# Recognizing a helical surface on FlgN

The site on the flagellar protein FlgN from Gemmatimonadetes mixes aromatic and aliphatic side chains with glutamates, arginines and asparagines. A binder must cover the nonpolar surface while leaving the polar groups either a partner or access to water.

Target sequence: MNIQIPVSAGELIDRITILRLKQARIRDRGKLANVTSELERLDEICERTIGPLEEAPLRVTARLRELEAVNRGIWDVEDKLRALERARDFGTRFIEAARQVYRLNDERHRLKRALSEDYGSAMLEEKSHASADTELDPA

Starting minibinder, 77 residues: MTIEELEAKLEELQEEYAKVQFEYMDKSPDFFGDGDSLSPDSPEFKKIPKKLARLFDEIEKVEKELEKAKEEEEKNQ

Predicted structure:
Amino acid sequence: MNIQIPVSAGELIDRITILRLKQARIRDRGKLANVTSELERLDEICERTIGPLEEAPLRVTARLRELEAVNRGIWDVEDKLRALERARDFGTRFIEAARQVYRLNDERHRLKRALSEDYGSAMLEEKSHASADTELDPA
Amino acid sequence: MTIEELEAKLEELQEEYAKVQFEYMDKSPDFFGDGDSLSPDSPEFKKIPKKLARLFDEIEKVEKELEKAKEEEEKNQ
């Protein structure tokens, strides 16, 4: 019996970068424990399916770093929006910051697609022995 | 509409935009919040960006009307 939860390589990598960011910034012990546990699970899946990210070709590691920077940018804009709310500043600065999130997310989705293409656009299966012989497209 | 009425409408639209933006941040997988995310394919999730787009268009329209009203007042001085 096979249990499949298909995700792209880009989606998997994006989730890992978000969890790494959360792990570095969250201080609540309960939330941090949950983040750490999920990150360990996704790291294991990543190594099993597409290999350790630190051993990826330079093209992939460059895109990984760009994705990390974009996700840090999204986090920082969220903080800016909350600070503007505390100041009750809902004018031009608020709207510009809110629209910057759209631009950052467009770039994030572009990077996710590029990373998926780096690993051959294959849908990754989450935990199934029946998929053990399935190889990722090398192109 | 008067300058004062346009300014009041602009403030109302900006406050509604902010309210919807925080709802988006809370419910969207595009953000890193702790709330339950909506599926990106759900009709409920898709309504939020559409509402933000409409509010932005209304804000731009009111800003242009306000600019015109202020320019006309300056000419009458």

The binder presents two helices and a connecting loop. All structures and binding outcomes described here are inferred by computation, and none has been measured. Each design is made from the best one so far, called the reference, and compared with it. Swaps are always in the binder, and the residues they touch belong to FlgN.

## Design 1

The swaps are glutamine 14 to tryptophan in the first helix and phenylalanine 31 to valine in the loop. Gln14 rests on target Phe90, and Phe31 on Glu78 and Val101. The design scores far below the reference and yields no reliable pose. Added bulk on the helix or lost bulk in the loop could be responsible.

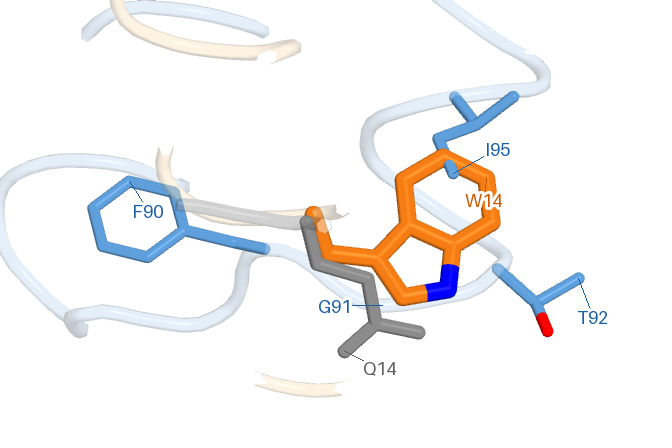
Glutamine 14 to tryptophan is overlaid on the reference pose near target Phe90 and Ile95, with the old side chain gray, the new one orange and target residues blue. The close-ups each come from a single predicted structure, whose polar contacts are dashed; only those that persist from model to model count as bonds in the text.

## Design 2

This design changes phenylalanine 22 to proline and leucine 52 to asparagine. Phe22, in the first helix, lies against target Leu81, Arg82, Glu85 and Phe94, while Leu52, in the second, grazes Tyr102. The modelled interaction gets much weaker, and the binder cannot be placed with confidence. Proline removes a broad contact surface and probably disturbs the helix too.

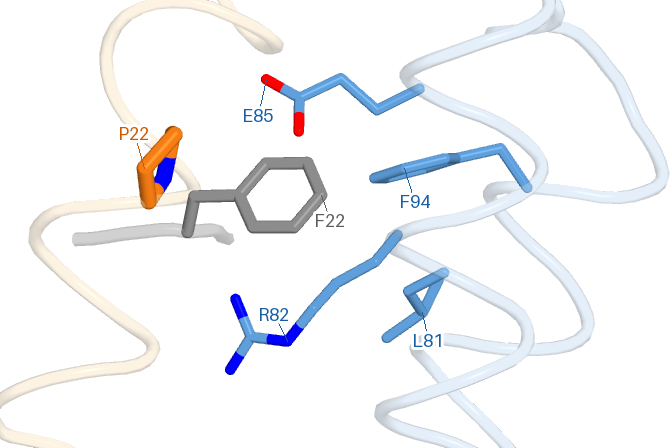
Phenylalanine 22 to proline is overlaid on the reference pose beside target Leu81, Arg82, Glu85 and Phe94.

## Design 3

Glutamate 15 to tryptophan accompanies phenylalanine 22 to tyrosine, both in the first helix. Glu15 brushes target Arg88 and Phe90, and Phe22 covers the patch around Leu81. The pair is predicted to diminish binding sharply. No dependable pose emerges. Burying a tyrosine hydroxyl may be costly, but the bulky tryptophan is also a suspect.

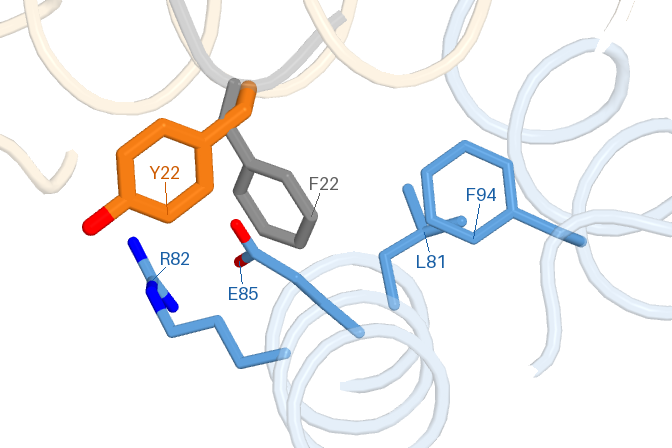
Phenylalanine 22 to tyrosine appears with target Leu81, Arg82, Glu85 and Phe94.

## Design 4

The first helix takes alanine 18 to lysine and glutamine 21 to methionine. Ala18 meets target Phe90 and Phe94, and Gln21 meets Phe94 and Ala98. The result scores far below the reference, with its placement uncertain. A long, charged lysine plausibly fits poorly where a methyl group sits against aromatic rings.

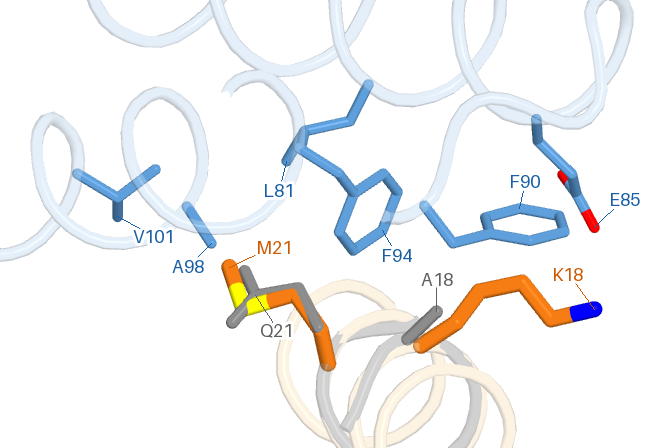
Alanine 18 to lysine and glutamine 21 to methionine are shown near target Phe90, Phe94 and Ala98.

## Design 5

Phenylalanine 22 to asparagine is paired with phenylalanine 31 to tyrosine. The first ring covers the target's Leu81 patch, and the second touches Glu78 and Val101. Predicted binding falls steeply, and no pose is trustworthy. A small amide is probably a poor substitute for a nonpolar ring, though the loop swap may contribute.

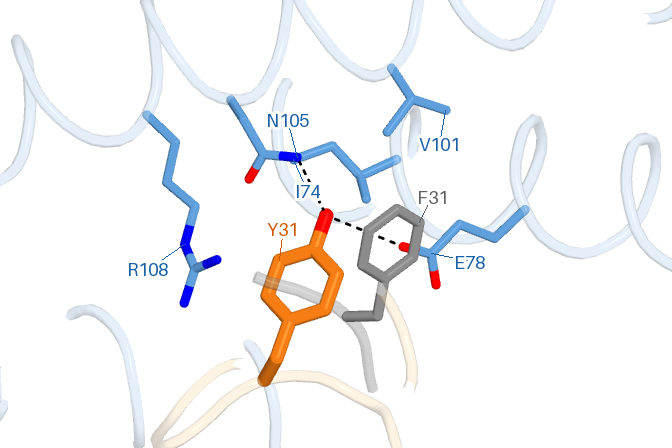
Phenylalanine 31 to tyrosine is shown among target Ile74, Glu78, Val101 and Asn105.

## Design 6

The swaps are proline 29 to threonine, at the end of the first helix, and phenylalanine 32 to glutamine, in the loop. Pro29 just reaches target Arg108. Phe32 lies on Ile18, Leu21, Asn71, Ile74 and Trp75, and its backbone hydrogen-bonds to Glu78. The design scores above the reference and replaces it, so both swaps carry forward.

The pose shifts. Thr29 contacts target Ile74 and Asn105 and hydrogen-bonds to Glu78, while Gln32 rests on Trp75 and bonds to Asp79. Binder Phe31 leaves Glu78 and Val101 to occupy much of the patch that Phe32 vacates. Binder Glu15 gains a salt bridge to Arg108's fellow surface arginine, target Arg88, and binder Tyr24 and Ser28 gain hydrogen bonds to Asn105, although binder Asp30 loses its backbone bond to Arg108. The benefit likely comes from adding polar partners while keeping the nonpolar patch covered, and neither swap can be credited alone.

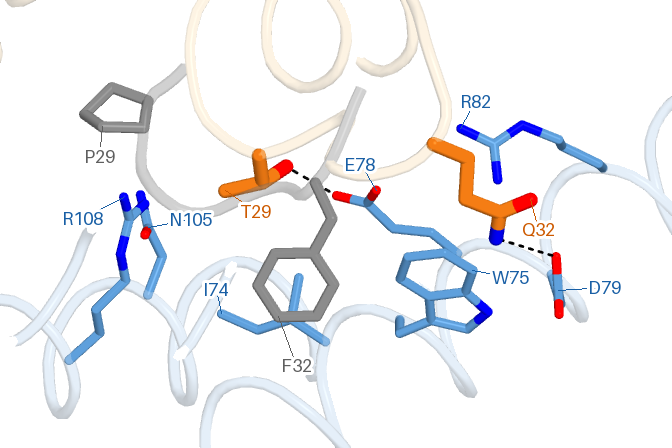
Proline 29 to threonine and phenylalanine 32 to glutamine appear near target Ile74, Trp75, Glu78 and Asp79, with the old binder overlaid on the new pose.

## Design 7

The loop receives phenylalanine 31 to tyrosine and aspartate 34 to leucine. Phe31 now touches target Ile18, Asn71, Ile74, Trp75 and Arg108, with a backbone bond to Lys22, while Asp34 has no lasting partner. The modelled interaction gets weaker. Tyr31 touches only Ile18 and Lys22, and Leu34 reaches Ile5, which apparently does not repay the lost packing around Trp75.

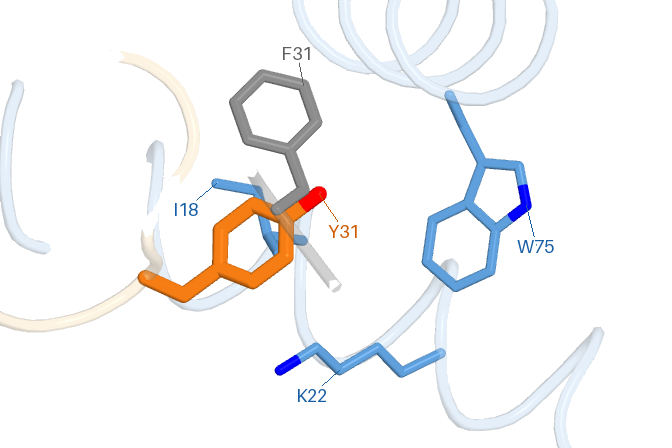
Phenylalanine 31 to tyrosine appears near target Ile18, Lys22 and Trp75, with the old binder overlaid on the new pose.

## Design 8

Here the swaps are phenylalanine 22 to alanine and phenylalanine 31 to histidine, at the rings covering the target's Leu81 and Trp75 patches. The design scores far below the reference and has no credible pose. Alanine is much smaller and histidine more polar, so both patches probably lose nonpolar cover.

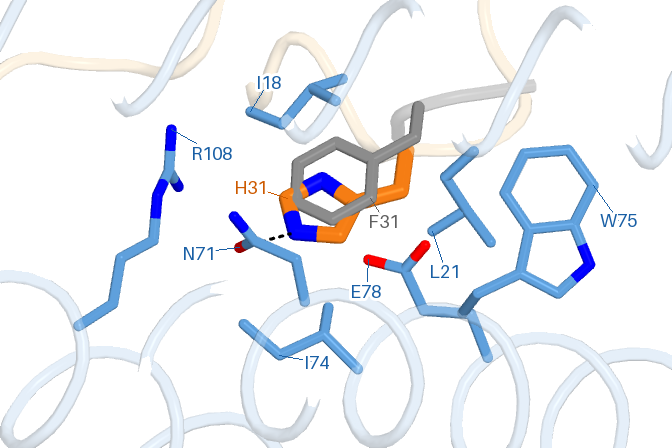
Phenylalanine 31 to histidine is shown with target Ile18, Asn71, Ile74 and Trp75.

## Design 9

Glutamine 32 to methionine joins phenylalanine 56 to glutamine. Gln32 touches target Trp75 and bonds to Asp79, while Phe56, in the second helix, lies on Ile95 and Arg99. These swaps are predicted to diminish binding greatly, and the pose is unresolved. Methionine cannot donate the amide's hydrogen bond, a loss that may compound the removal of the ring.

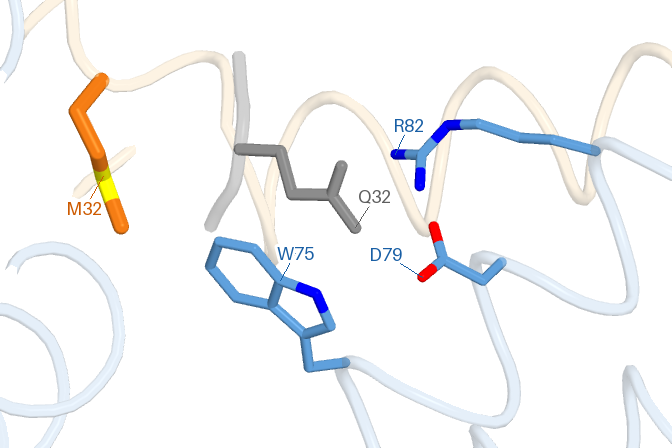
Glutamine 32 to methionine is overlaid on the reference pose beside target Trp75, Asp79 and Arg82.

## Design 10

This design changes serine 28 to leucine in the first helix and proline 40 to histidine in the loop. Ser28 hydrogen-bonds to target Asn105 and, through its backbone, to Arg108, while Pro40 touches His109. The modelled interaction gets much weaker. Leu28 keeps the backbone bond but merely leans on Asn105, and His40 still meets His109. The missing hydroxyl or a looser loop could explain the drop.

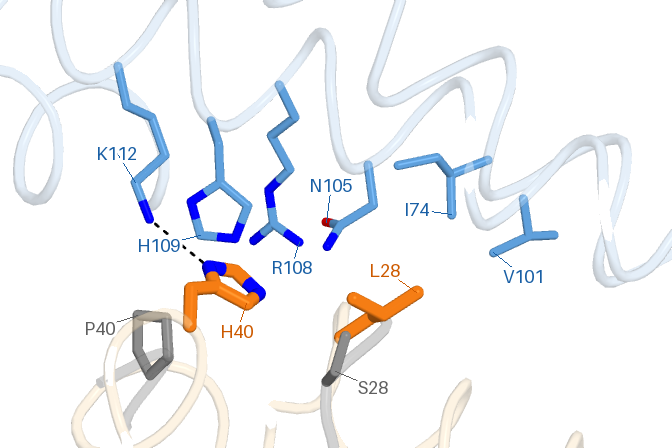
Serine 28 to leucine and proline 40 to histidine appear with target Asn105, Arg108 and His109.

## Design 11

Tyrosine 17 to phenylalanine comes with phenylalanine 56 to glutamine. Tyr17, in the first helix, contacts target Phe94, Ile95 and Ala98, and Phe56 contacts Ile95 and Arg99. The design scores below the reference. Phe17 keeps the same partners, whereas Gln56 hardly reaches its own, making lost packing at position 56 the likelier cause.

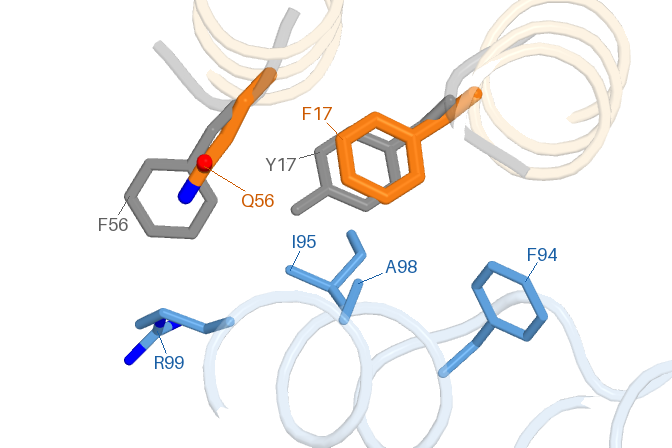
Tyrosine 17 to phenylalanine and phenylalanine 56 to glutamine are shown with target Phe94, Ile95, Ala98 and Arg99.

## Design 12

The swaps are threonine 29 to serine and phenylalanine 31 to valine. Thr29 touches target Ile74 and Asn105 and bonds to Glu78, while Phe31 covers the Trp75 patch. Predicted binding diminishes. Ser29 only skims Arg108, and Val31 stays on the patch but loses Arg108 and Lys22. Binder Ser28 also loses its bond to Asn105. The smaller side chains seem to seat this region less well, despite new bonds from binder Gln32 to Arg82 and the Trp75 backbone.

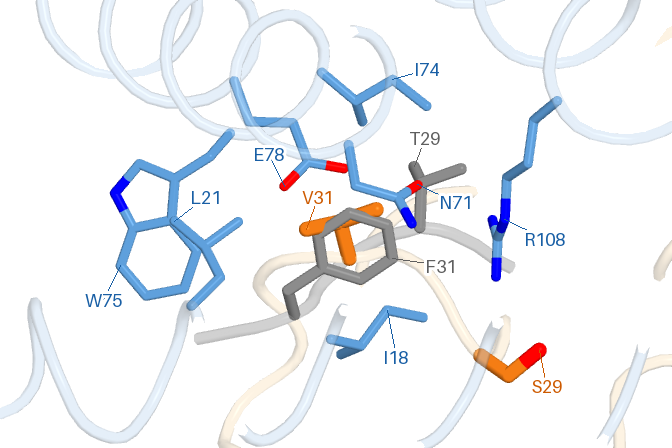
Threonine 29 to serine and phenylalanine 31 to valine appear near target Ile74, Trp75, Glu78 and Arg108.

## Design 13

Each helix takes a swap: methionine 25 to leucine and isoleucine 59 to serine. Met25 lies along target Glu78 and Leu81, and Ile59 against Ile95. The result scores far below the reference. Leu25 trades Leu81 for Val101, and Ser59 makes no lasting contact. Binder Tyr24 gains Val101, but binder Phe31 loses its backbone bond to Lys22. Thinner cover over Leu81 and Ile95 is a plausible cost.

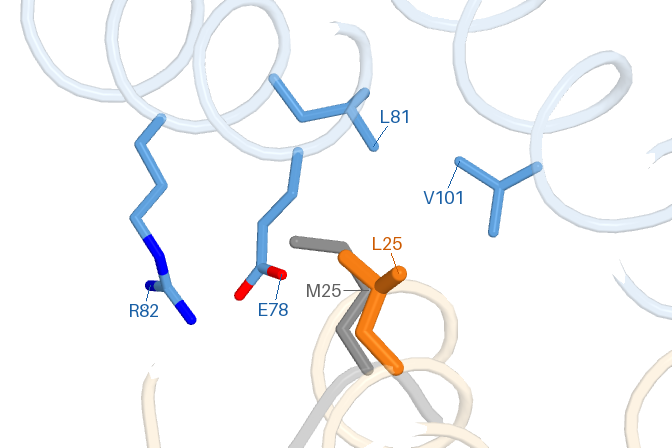
Methionine 25 to leucine is shown with target Glu78, Leu81, Arg82 and Val101.

## Design 14

Phenylalanine 22 to serine accompanies phenylalanine 45 to tryptophan. Phe22 covers the target's Leu81 patch, while Phe45, in the second helix, grazes Asn105. The modelled interaction weakens greatly. Ser22 hydrogen-bonds to Glu85, and Trp45 finds no steady partner. Binder Met25 and Asp26 engage Arg82, but binder Ser28 loses its bonds and Thr29 leaves Ile74. The new contacts apparently cannot replace the ring's packing.

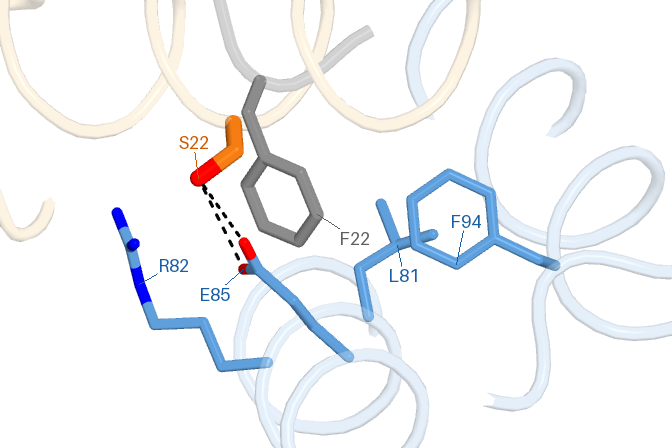
Phenylalanine 22 to serine appears beside target Leu81, Arg82, Glu85 and Phe94.

## Design 15

This design changes glutamine 14 to tyrosine and phenylalanine 31 to tyrosine. Gln14 touches target Phe90, and Phe31 the Trp75 patch. Together they are predicted to diminish binding sharply. Tyr14 spreads over Phe90, Gly91 and Ile95. Tyr31 stays on the patch, reaches Glu78 and bonds to Asn71. However, binder Ser28 loses its bond to Asn105, and binder Thr29 loses both its Ile74 contact and its Glu78 bond, which may outweigh those gains.

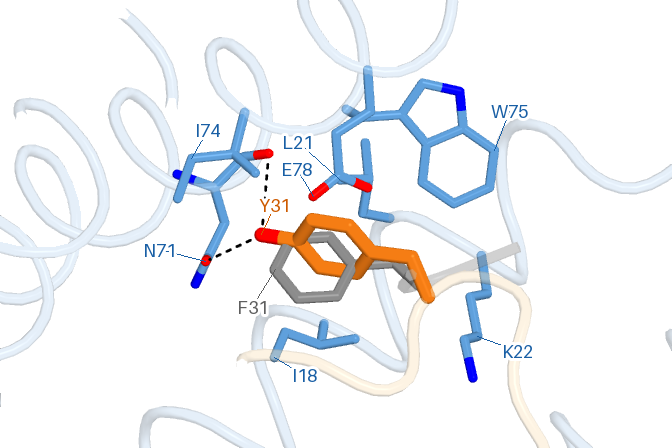
Phenylalanine 31 to tyrosine is shown among target Asn71, Ile74, Trp75 and Glu78.

## Design 16

Tyrosine 17 to phenylalanine is paired with proline 49 to methionine. Tyr17 rests on target Phe94, Ile95 and Ala98, and Pro49, in the second helix, on Tyr102. The pair is predicted to boost binding, and both swaps pass into the new reference.

Each new residue keeps its predecessor's partners. Binder Gln21 now touches and hydrogen-bonds to Tyr102, and binder Ser37 bonds to Arg108, while binder Ser28 loses its bond to Asn105. Phenylalanine may suit its nonpolar surroundings, and methionine may let the helix settle around Tyr102. Since Phe17 also occurs in design 11, its companion swap evidently matters, but neither contribution is isolated.

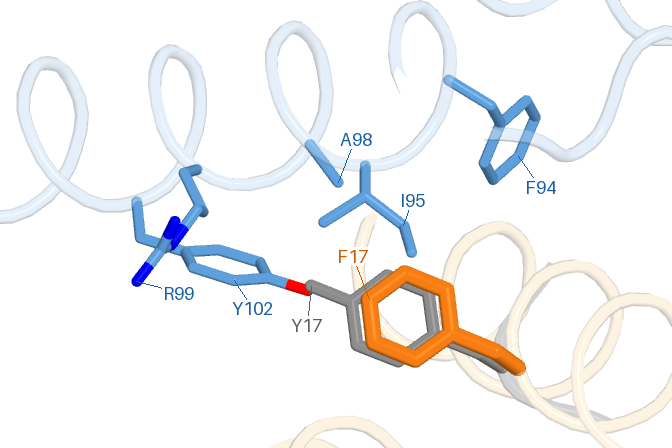
Tyrosine 17 to phenylalanine appears with target Phe94, Ile95, Ala98 and Tyr102.

## Design 17

Glutamine 14 to tryptophan and phenylalanine 31 to valine are applied to the new reference, where Gln14 touches target Phe90 and Phe31 touches Ile18, Asn71, Ile74 and Trp75. The design scores below it. Trp14 adds Gly91, Phe94 and Ile95, but Val31 keeps only Ile74 and Trp75. Binder Glu15 and Phe22 lose Phe90 and Phe94 respectively, suggesting that tryptophan gains surface at its neighbours' expense.

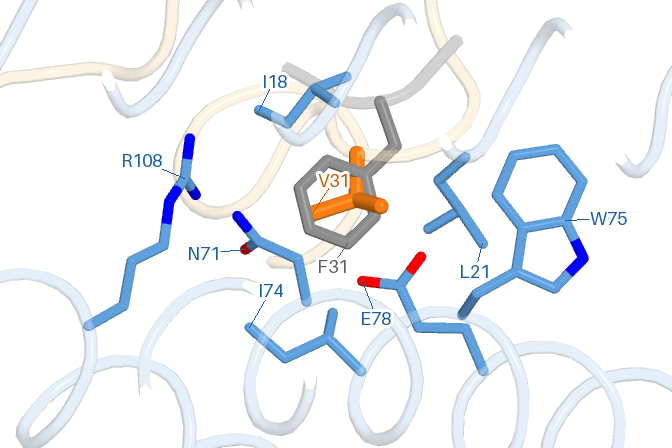
Phenylalanine 31 to valine is shown near target Ile18, Asn71, Ile74 and Trp75.

## Design 18

Phenylalanine 31 to valine now comes with glutamate 67 to lysine. Phe31 covers the target's Trp75 patch, while Glu67, in the second helix, has no regular partner. The modelled interaction gets weaker. Val31 loses Ile18, and binder Ser28 and Ser37 lose their bonds to Arg108, although binder Gln32 gains bonds to Trp75 and Arg82. Lys67 stays unengaged, so the smaller loop residue is the likelier cause.

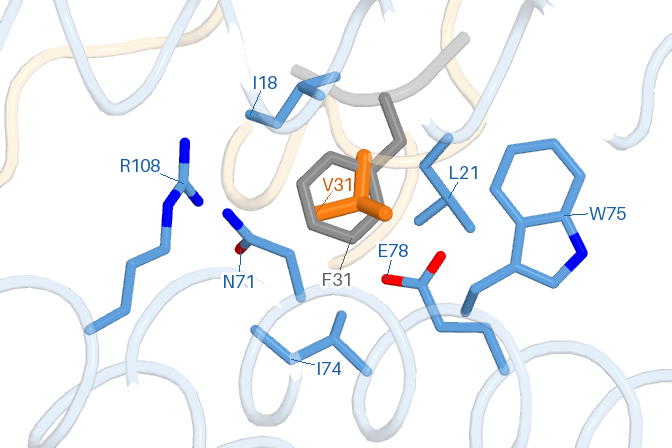
Phenylalanine 31 to valine appears with target Ile18, Ile74, Trp75 and Arg108.

## Design 19

The swaps are aspartate 34 to proline in the loop and lysine 64 to alanine in the second helix. Asp34 brushes target Arg15, and Lys64 has no steady contact. The design scores far below the reference. The contacts are unchanged and do not explain the result, though proline may restrict the loop's shape.

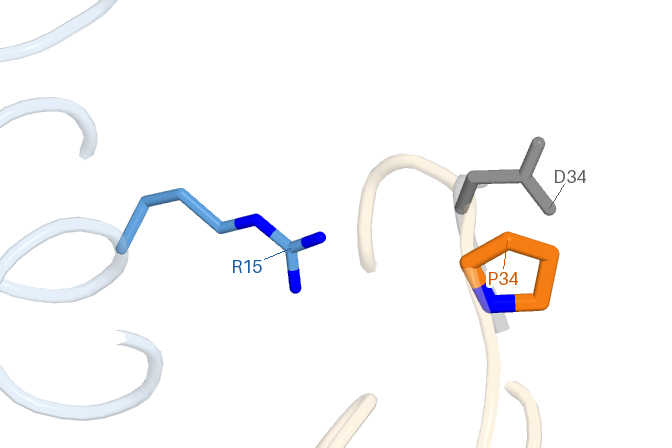
Aspartate 34 to proline is shown beside target Arg15.

## What FlgN asks of a binder

Design 16 is the best overall, scoring far above the start with a confidently predicted interface. It carries tyrosine 17 to phenylalanine, proline 29 to threonine, phenylalanine 32 to glutamine and proline 49 to methionine.

Final sequence: MTIEELEAKLEELQEEFAKVQFEYMDKSTDFQGDGDSLSPDSPEFKKIMKKLARLFDEIEKVEKELEKAKEEEEKNQ

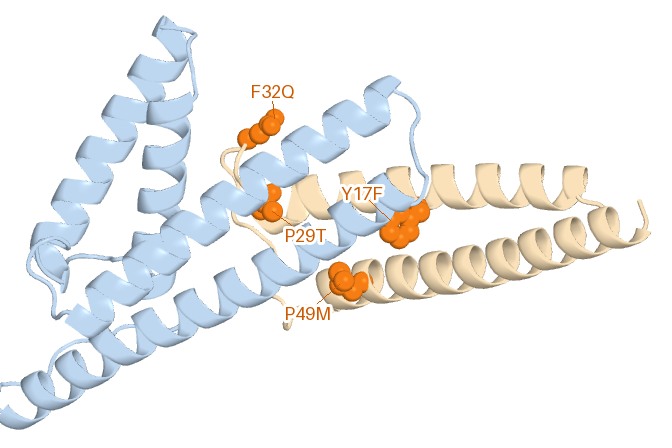
The final complex shows the target in pale blue and the binder in pale orange, with side chains that differ from the start as orange spheres.

Because the swaps come in pairs, preferences at single positions remain inferences. The predictions favor a largely nonpolar face on the binder's first helix: Phe17 and a small Ala18 against target Phe94, with Phe22 and Met25 over Leu81. From the second helix, they favor large nonpolar side chains, with Phe56 and Ile59 on target Ile95, and Met49 and Leu52 on Tyr102. In the loop, they favor Phe31 spanning target Ile18, Asn71, Ile74 and Trp75.

Around this packing, the favored design gives polar groups specific partners. Binder Glu15 pairs with target Arg88, Gln21 with target Tyr102, Tyr24 with target Asn105 and Thr29 with target Glu78, while Ser37 and the Ser28 backbone bond to target Arg108.

The predictions argue against shrinking binder Phe22 or Phe31 or making them more polar, even by a hydroxyl. They also suggest avoiding bulky aromatics at binder position 14, lysine at 18, polar residues at 56 and 59, and proline at 22 or 34. On this surface, a new contact is unlikely to help predicted binding if it displaces the packing and hydrogen bonds beside it.